Client: The target is a PIN domain-containing protein from Microcystis: MNREPIVIDTNVFISFALSSTTTPALAVEYAINNFIILQSPATIGELVTKLLLPKFERYITLEQRRQLLVRILEISLLIRPTDHTEICRDRDDNKFLNLATSGEARYLITGDNDLLILQRYGKTEIVTPREFLKIVRR

The starting nanobody, numbered sequentially along its chain, is: QVQLQESGGGLVQAGGSLRLSCAVSGIFFFFQPLYWYRQAPGKQRELVAIINRFSKTEYADSAKGRFTISRDNTKNTVYLQMDNLKPEDTAVYYCNAERDGEEYWGQGTQVTVSS

Predicted starting complex, target first:
């Protein structure tokens, strides 16, 4: 079966790392099992930086976070976007749109209103974790 | 097509040991907690041990100190090492996993401990 590509916002991955039962965590689990997760050097960099912040130590140790990061990257398809898009007000968000376009992602899962207001970008439907789950669990 | 296949059961004398294995396919094994349950004749199925994706373990009171759950992520296999077995440990042992909100069970493997 052809699994479609998907992009997941860094904060949604962080929620998955912290819990297995929240709506964002369930969305990531579904995406891991049923889609091809895309990453770029830019999104990897942000995920590494944010996941390794000291504030998470009380929930999961540094070593556990490193192990999780390695496994996420092992299942991800690395894309090197050739275009740089500056559509969003927050330049940090442009990395997800560039990745989604370059990898032809079906969905971008995010809780970020700056991305969500676009609703769609090219082929990519921009959805919350809750919206994603409603669509795919029909 | 999630599949769980238990093995390693058998007949053993009290005080003996057995190692159960459960091969898992159809999920990304590393991200999932895995469980061992057992069901003795005439009783409800009961939890024996849990191992989460970081290899942190929890045990039922009846298993503490005698049973050890472990996982090998390179072989997609979860194990239950059972030491100092007692006749009351006689049961069918099941492994259990979850994918996308649905639970999956193996066929079970019989453990019989003679007195």
């Amino acid at each position: 079966m052809n699994r479609e590509p998907i992009v997941i916002d860094t904060n949604v991955f962080i929620s998955f790392a912290l819990s297995s039962t929240t709506t964002p965590a369930l969305a990531v689990e579904y995406a891991i099992n049923n889609f091809i997760i895309l990453q770029s050097p830019a999104t990897i960099g942000e995920l590494v930086t944010k996941l390794l912040l000291p504030k998470f130590e009380r929930y999961i140790t540094l070593e556990q976070r490193r192990q999780l990061l390695v496994r996420i990257l092992e299942i991800s398809l690395l894309i090197r976007p050739t275009d740089h898009t500056e559509i969003c007000r927050d330049r940090d968000d442009n990395k997800f749109l560039n990745l989604a376009t370059s990898g032809e992602a079906r969905y971008l899962i995010t809780g970020d209103n700056d991305l969500l207001i676009l609703q769609r970008y090219g082929k990519t439907e921009i959805v919350t974790p809750r919206e994603f789950l409603k669509i795919v669990r029909r | 097509q999630v599949q769980l296949q238990e093995s390693g059961g058998g007949l053993v004398q009290a005080g003996g040991s057995l190692r159960l294995s459960c091969a898992v396919s159809g999920i990304f094994f590393f991200f999932q907690p895995l469980y061992w349950y057992r069901q003795a004749p005439g009783k409800q199925r009961e939890l024996v041990a849990i191992i989460n994706r970081f290899s942190k373990t929890e045990y039922a009171d009846s298993a503490k100190g005698r049973f050890t759950i472990s996982r090998d992520n390179t072989k997609n296999t979860v194990y239950l090492q059972m030491d100092n077995l007692k006749p009351e440990d006689t049961a069918v042992y099941y492994c259990n996993a979850e994918r996308d909100g649905e639970e999956y069970w193996g066929q079970g493997t019989q453990v019989t401990v003679s007195s």

Consultant: All structures and outcomes here are computed predictions, not experimental measurements.

Client: Would Phe28Asn with Lys56Asn be worth keeping in the binder?

Consultant: Yes, predicted binding improves, and this becomes the reference. In CDR1, Phe28 rests against target Ile32, Asn33 and Ile75; Asn28 stays against Ile32 and hydrogen-bonds to its backbone. In CDR2, Asn56 grazes target Gln64, whereas lysine has no lasting contact. Either change could be responsible.

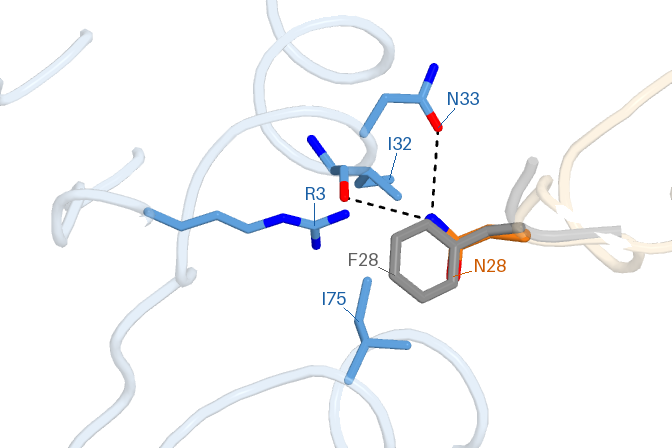
Phe28Asn near target Ile32, Asn33 and Ile75, with the old side chain gray, the new one orange and target residues blue. Throughout, dashed lines are the polar contacts of just the one model drawn; some don't hold up in repeat predictions, and the text doesn't count them.

Client: How do Arg53Ile and Asp100Asn affect recognition?

Consultant: Predicted recognition suffers badly. In the reference, Arg53 in CDR2 lies against target Phe16 and bonds to the nearby backbone, while Asp100 in CDR3 hydrogen-bonds to target Glu29, Asn33 and Asn34. The variant cannot be placed reliably, so which contacts fail is unclear.

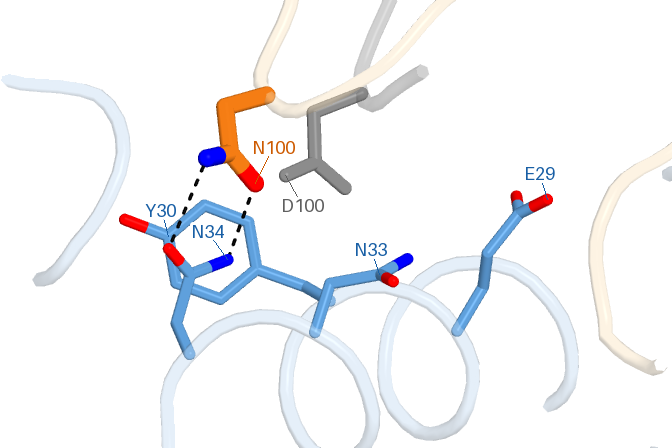
Asp100Asn with target Glu29, Tyr30, Asn33 and Asn34.

Client: Does Phe54Leu with Asp100Asn raise, lower or preserve binding?

Consultant: It lowers predicted binding sharply, again leaving no dependable placement. Phe54 in CDR2 sits against target Ile60, Gln64 and Leu68, which leucine may cover less well. Asp100Asn would remove a like charge near target Glu29, yet appears in both setbacks, making it suspect without isolating it.

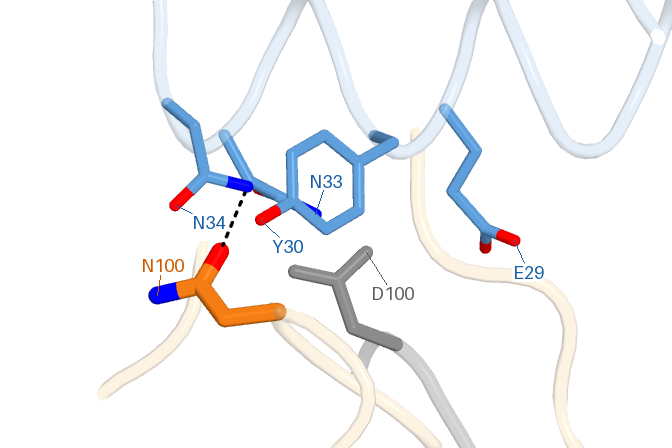
Asp100Asn beside target Glu29, Tyr30, Asn33 and Asn34.

Client: With Phe54His and Arg99Lys, is binding tighter or looser than the reference's?

Consultant: Tighter in the prediction, so both carry forward. His54 keeps phenylalanine's packing and adds hydrogen bonds to target Gln64 and the Ala17 backbone, suggesting a polar ring suits this spot. Lys99 in CDR3 still touches target Asn33 but loses arginine's bond to its backbone. Elsewhere, binder Asn28 loses its hydrogen bond, Pro33 meets target Ser20, and Arg53 switches a bond from target Ala17 to Ser19. Neither change can take sole credit.

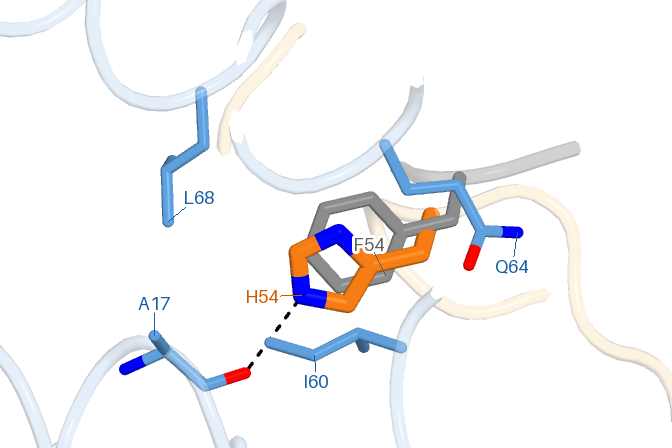
Phe54His with target Ala17, Ile60, Gln64 and Leu68.

Client: Predict the effect of Gln32Lys and Arg53Met on complex formation.

Consultant: It is predicted to be disfavoured. Lys32 in CDR1 adds a salt bridge to target Glu29, which glutamine only leans on. Met53 trades arginine's hydrogen bonds for packing against target Ala17 and Leu68, keeping Phe16. These plausible contacts don't explain the decline.

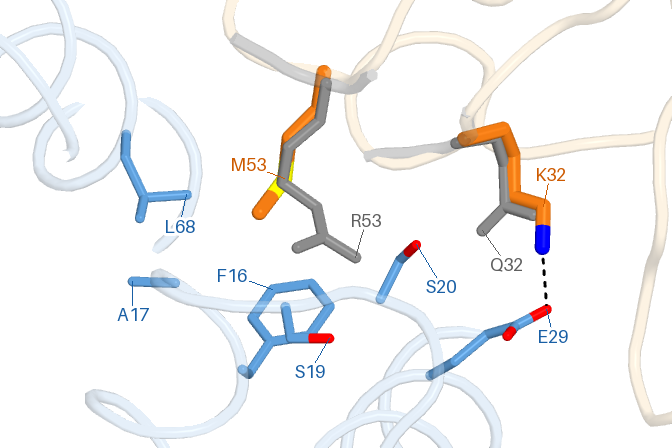
Arg53Met and Gln32Lys with target Phe16, Ala17, Glu29 and Leu68.

Client: Could Phe31Lys with Arg53Ser weaken the interaction?

Consultant: Yes, a large weakening is expected, with no trustworthy bound arrangement. Phe31 in CDR1 nestles among target Phe16, Ile32, Leu68, Arg71, Ile72 and Ile75. That mostly hydrophobic helical surface probably suits a charge poorly, and Ser53 may be too short to replace arginine.

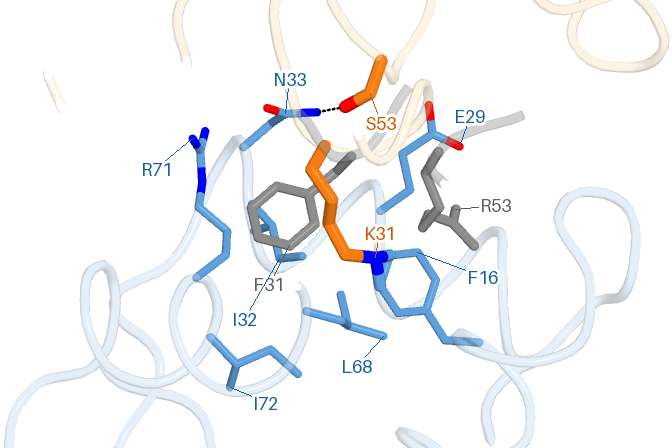
Phe31Lys and Arg53Ser with target Phe16, Ile32, Leu68, Arg71 and Ile72.

Client: Would Gln32Ser and Ser55Gly be worth adopting?

Consultant: Yes, modelled binding improves, and both join the reference. Ser32 gives up glutamine's contact with target Glu29, and CDR2 position 55 has no persistent contact either way. Binder Asn56 gains a hydrogen bond to the target's Tyr59 backbone, so the benefit may be indirect, through loop shape.

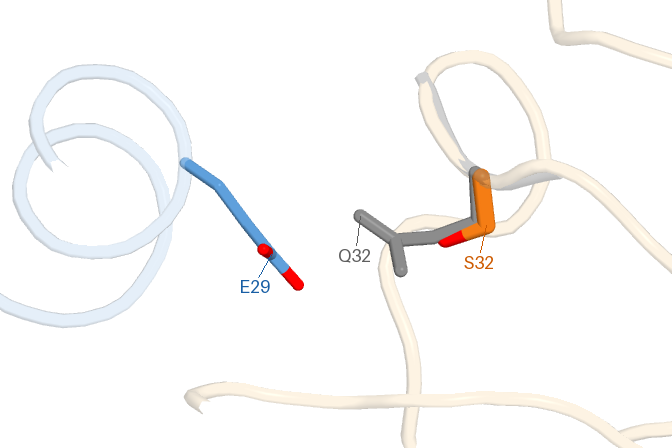
Gln32Ser beside target Glu29.

Client: What do Phe31Leu and Arg53Lys do to recognition?

Consultant: It suffers greatly in the prediction. Lys53 keeps arginine's contacts and adds a hydrogen bond to target Ser20, but Leu31 reaches only target Phe16 and Ile32. Binder Phe30 also leaves target Leu68, and Asn56 loses its new bond. Thinner hydrophobic packing is a likely cause.

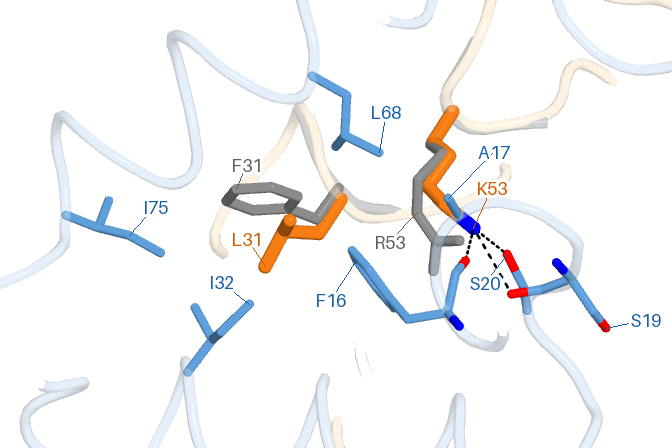
Phe31Leu and Arg53Lys with target Phe16, Ser19, Ser20, Ile32 and Leu68.

Client: Indicate whether Glu98Lys raises, lowers or preserves binding.

Consultant: It raises predicted binding and is kept. Both residues at this CDR3 position merely brush target Glu29. Replacing a negative charge near that acid with a positive one plausibly relieves repulsion, even without a salt bridge.

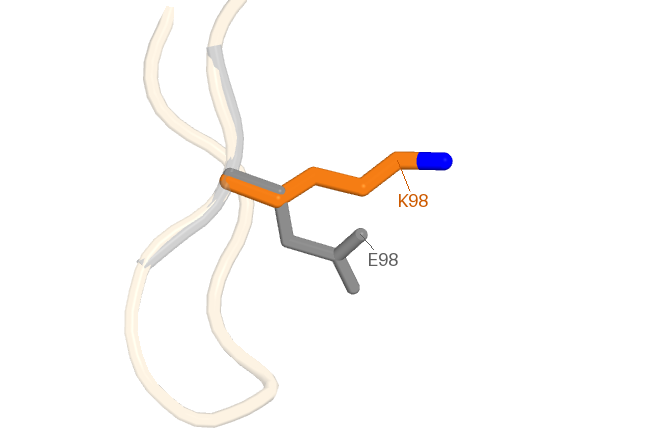
Glu98Lys, with no target residue close enough to draw.

Client: Does the variant with Asn28Ser and Arg53Asn bind more tightly or more loosely?

Consultant: Far more loosely, as modelled. Ser28 replaces glancing contacts with a hydrogen bond to target Asn33. However, Asn53 hardly reaches target Phe16 and loses arginine's bonds to Phe16, Ser19 and Ser20, while binder Asp100 loses its bond to target Glu29. Shortening residue 53 may be the larger cost.

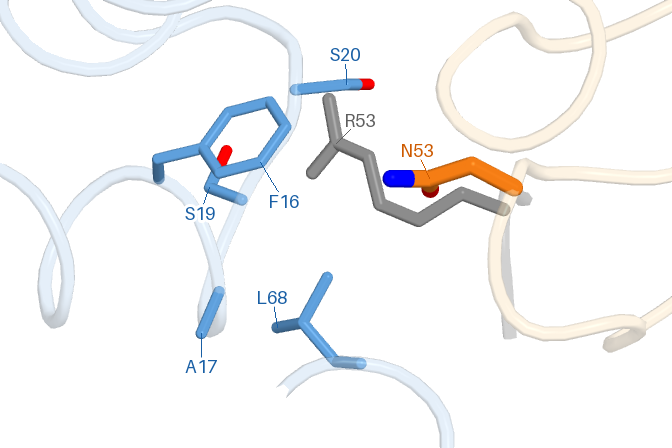
Arg53Asn with target Phe16, Ser19 and Ser20.

Client: What is predicted for complex formation with Phe31Ile and Arg53Ile?

Consultant: It is predicted to be strongly disfavoured. Ile31 touches target Phe16, Glu29 and Ile32 but loses the helix running from Leu68 to Ile75. Ile53 retains only packing against target Phe16. Hydrophobicity without the necessary reach seems insufficient.

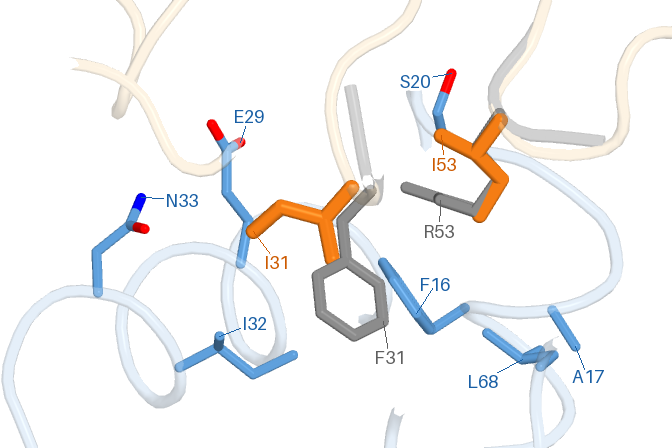
Phe31Ile and Arg53Ile with target Phe16, Glu29, Ile32 and Leu68.

Client: Could Lys98Arg weaken the interaction?

Consultant: Unlikely; predicted binding stays similar, and the reference keeps lysine. Both side chains only skim target Glu29, consistent with charge mattering more than shape here.

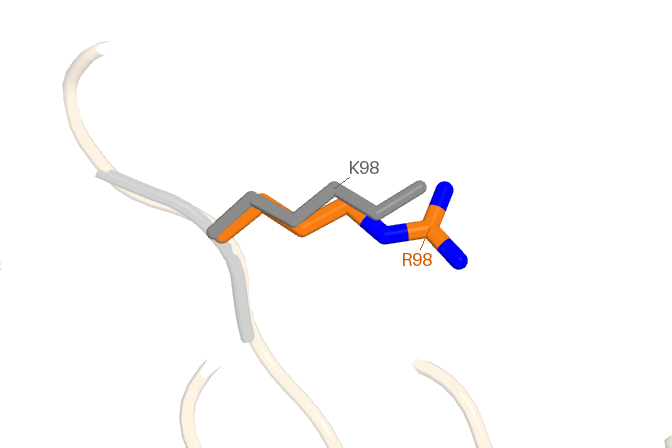
Lys98Arg, with no target residue near enough to show.

Client: Would His54Trp with Gly101Asn be worth keeping?

Consultant: No, computed binding declines steeply. Trp54 preserves histidine's contacts, and Asn101 in CDR3 grazes target Arg137 as glycine does. The losses lie elsewhere: binder Phe31 leaves target Ile72, Pro33 leaves target Ser20, and Asn56 loses a bond to target Gln64. Either bulkier residue might shift the fit.

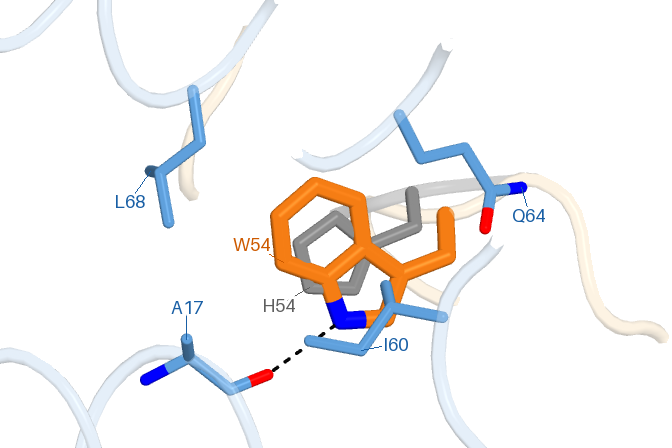
His54Trp with target Ala17, Ile60, Gln64 and Leu68.

Client: Help me understand the effect of Phe31Arg and Arg53Tyr on recognition.

Consultant: Predicted recognition suffers severely, and no convincing complex emerges. Arg31 would bring charge into phenylalanine's hydrophobic site, and Tyr53 may fit poorly where arginine meets target Phe16 and Ser20. Both explanations are inferences.

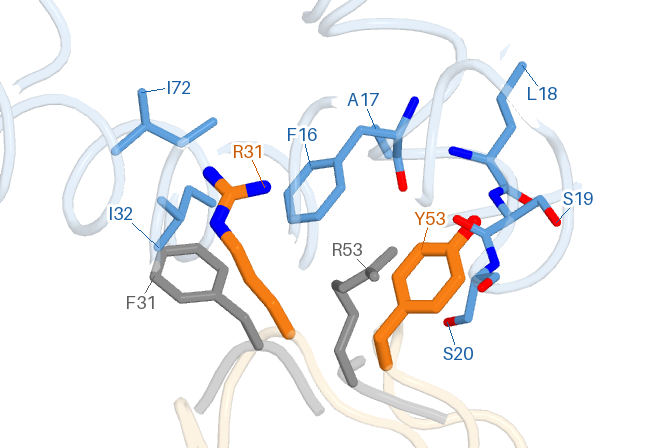
Phe31Arg and Arg53Tyr laid onto the earlier design's pose, with target Phe16, Ser20, Ile32 and Ile72.

Client: Do Phe30Leu and Phe31Leu raise, lower or preserve binding?

Consultant: They lower predicted binding. Phe30 in CDR1 covers target Gln67, Leu68 and Arg71; Leu30 keeps only Arg71. Leu31 loses target Leu68, Ile72 and Ile75. New hydrogen bonds from the binder's backbone at 30 and 53 to target Arg71 apparently cannot replace the rings.

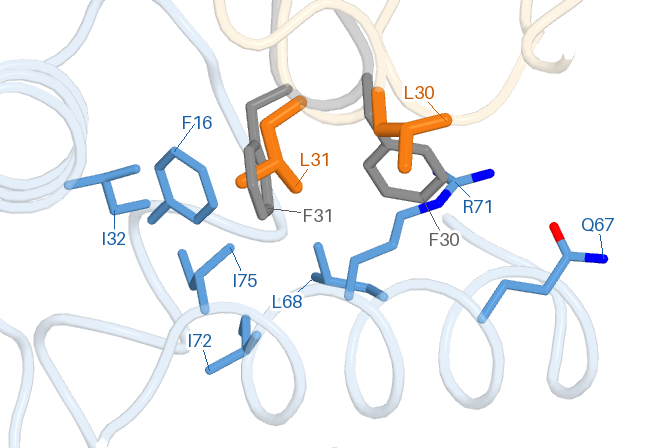
Phe30Leu and Phe31Leu with target Gln67, Leu68, Arg71, Ile72 and Ile75.

Client: Is binding tighter or looser with Ser32Asn and Arg53Met?

Consultant: Looser than the reference, by prediction. Asn32 makes faint contact with target Glu29, where serine has nothing steady. Met53 again exchanges hydrogen bonds for packing, and binder Asn28 settles against target Ile32. The contacts offer no clear cause.

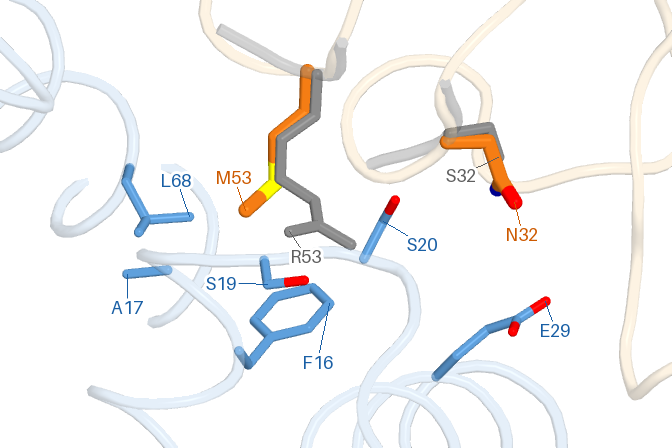
Arg53Met and Ser32Asn with target Phe16, Ala17, Glu29 and Leu68.

Client: Predict the effect of Arg53Met alone on complex formation.

Consultant: It is predicted to be about unaffected, so arginine stays. Methionine's packing against target Phe16, Ala17 and Leu68 apparently offsets the lost bonds to Phe16, Ser19 and Ser20. This suggests the earlier Met53 steps suffer from binder Lys32 or Asn32, alone or in combination with methionine.

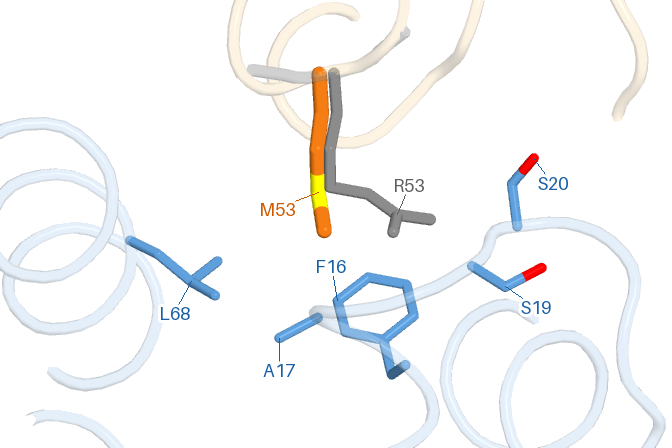
Arg53Met with target Phe16, Ala17, Ser19, Ser20 and Leu68.

Client: Which design is best overall?

Consultant: The one carrying Phe28Asn, Gln32Ser, Phe54His, Ser55Gly, Lys56Asn, Glu98Lys and Arg99Lys. It has a confidently modelled interface and is predicted to bind far better than the start: QVQLQESGGGLVQAGGSLRLSCAVSGINFFFSPLYWYRQAPGKQRELVAIINRHGNTEYADSAKGRFTISRDNTKNTVYLQMDNLKPEDTAVYYCNAKKDGEEYWGQGTQVTVSS

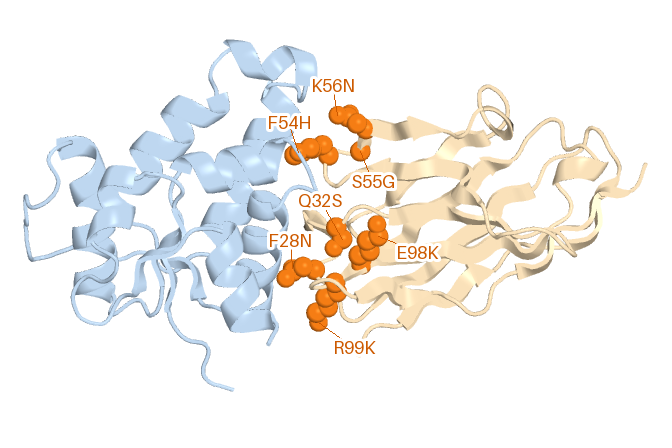
The final complex, with the target pale blue, the binder pale orange and side chains differing from the start as orange spheres.

Client: What does this target want from a binder?

Consultant: The predictions favour phenylalanines at binder positions 30 and 31, against the hydrophobic helical surface around target Leu68. At 53 they favour a long, flexible side chain, arginine or methionine, reaching target Phe16. Around this core, the preferred design hydrogen-bonds through His54 and Asn56 near target Gln64, and through Asp100 to target Asn33 and Asn34. A positive residue is preferred to glutamate at 98.

They argue against charged or aliphatic residues at 31, short ones at 53, lysine or asparagine at 32, tryptophan at 54 and asparagine at 100, although all those warnings come from paired changes.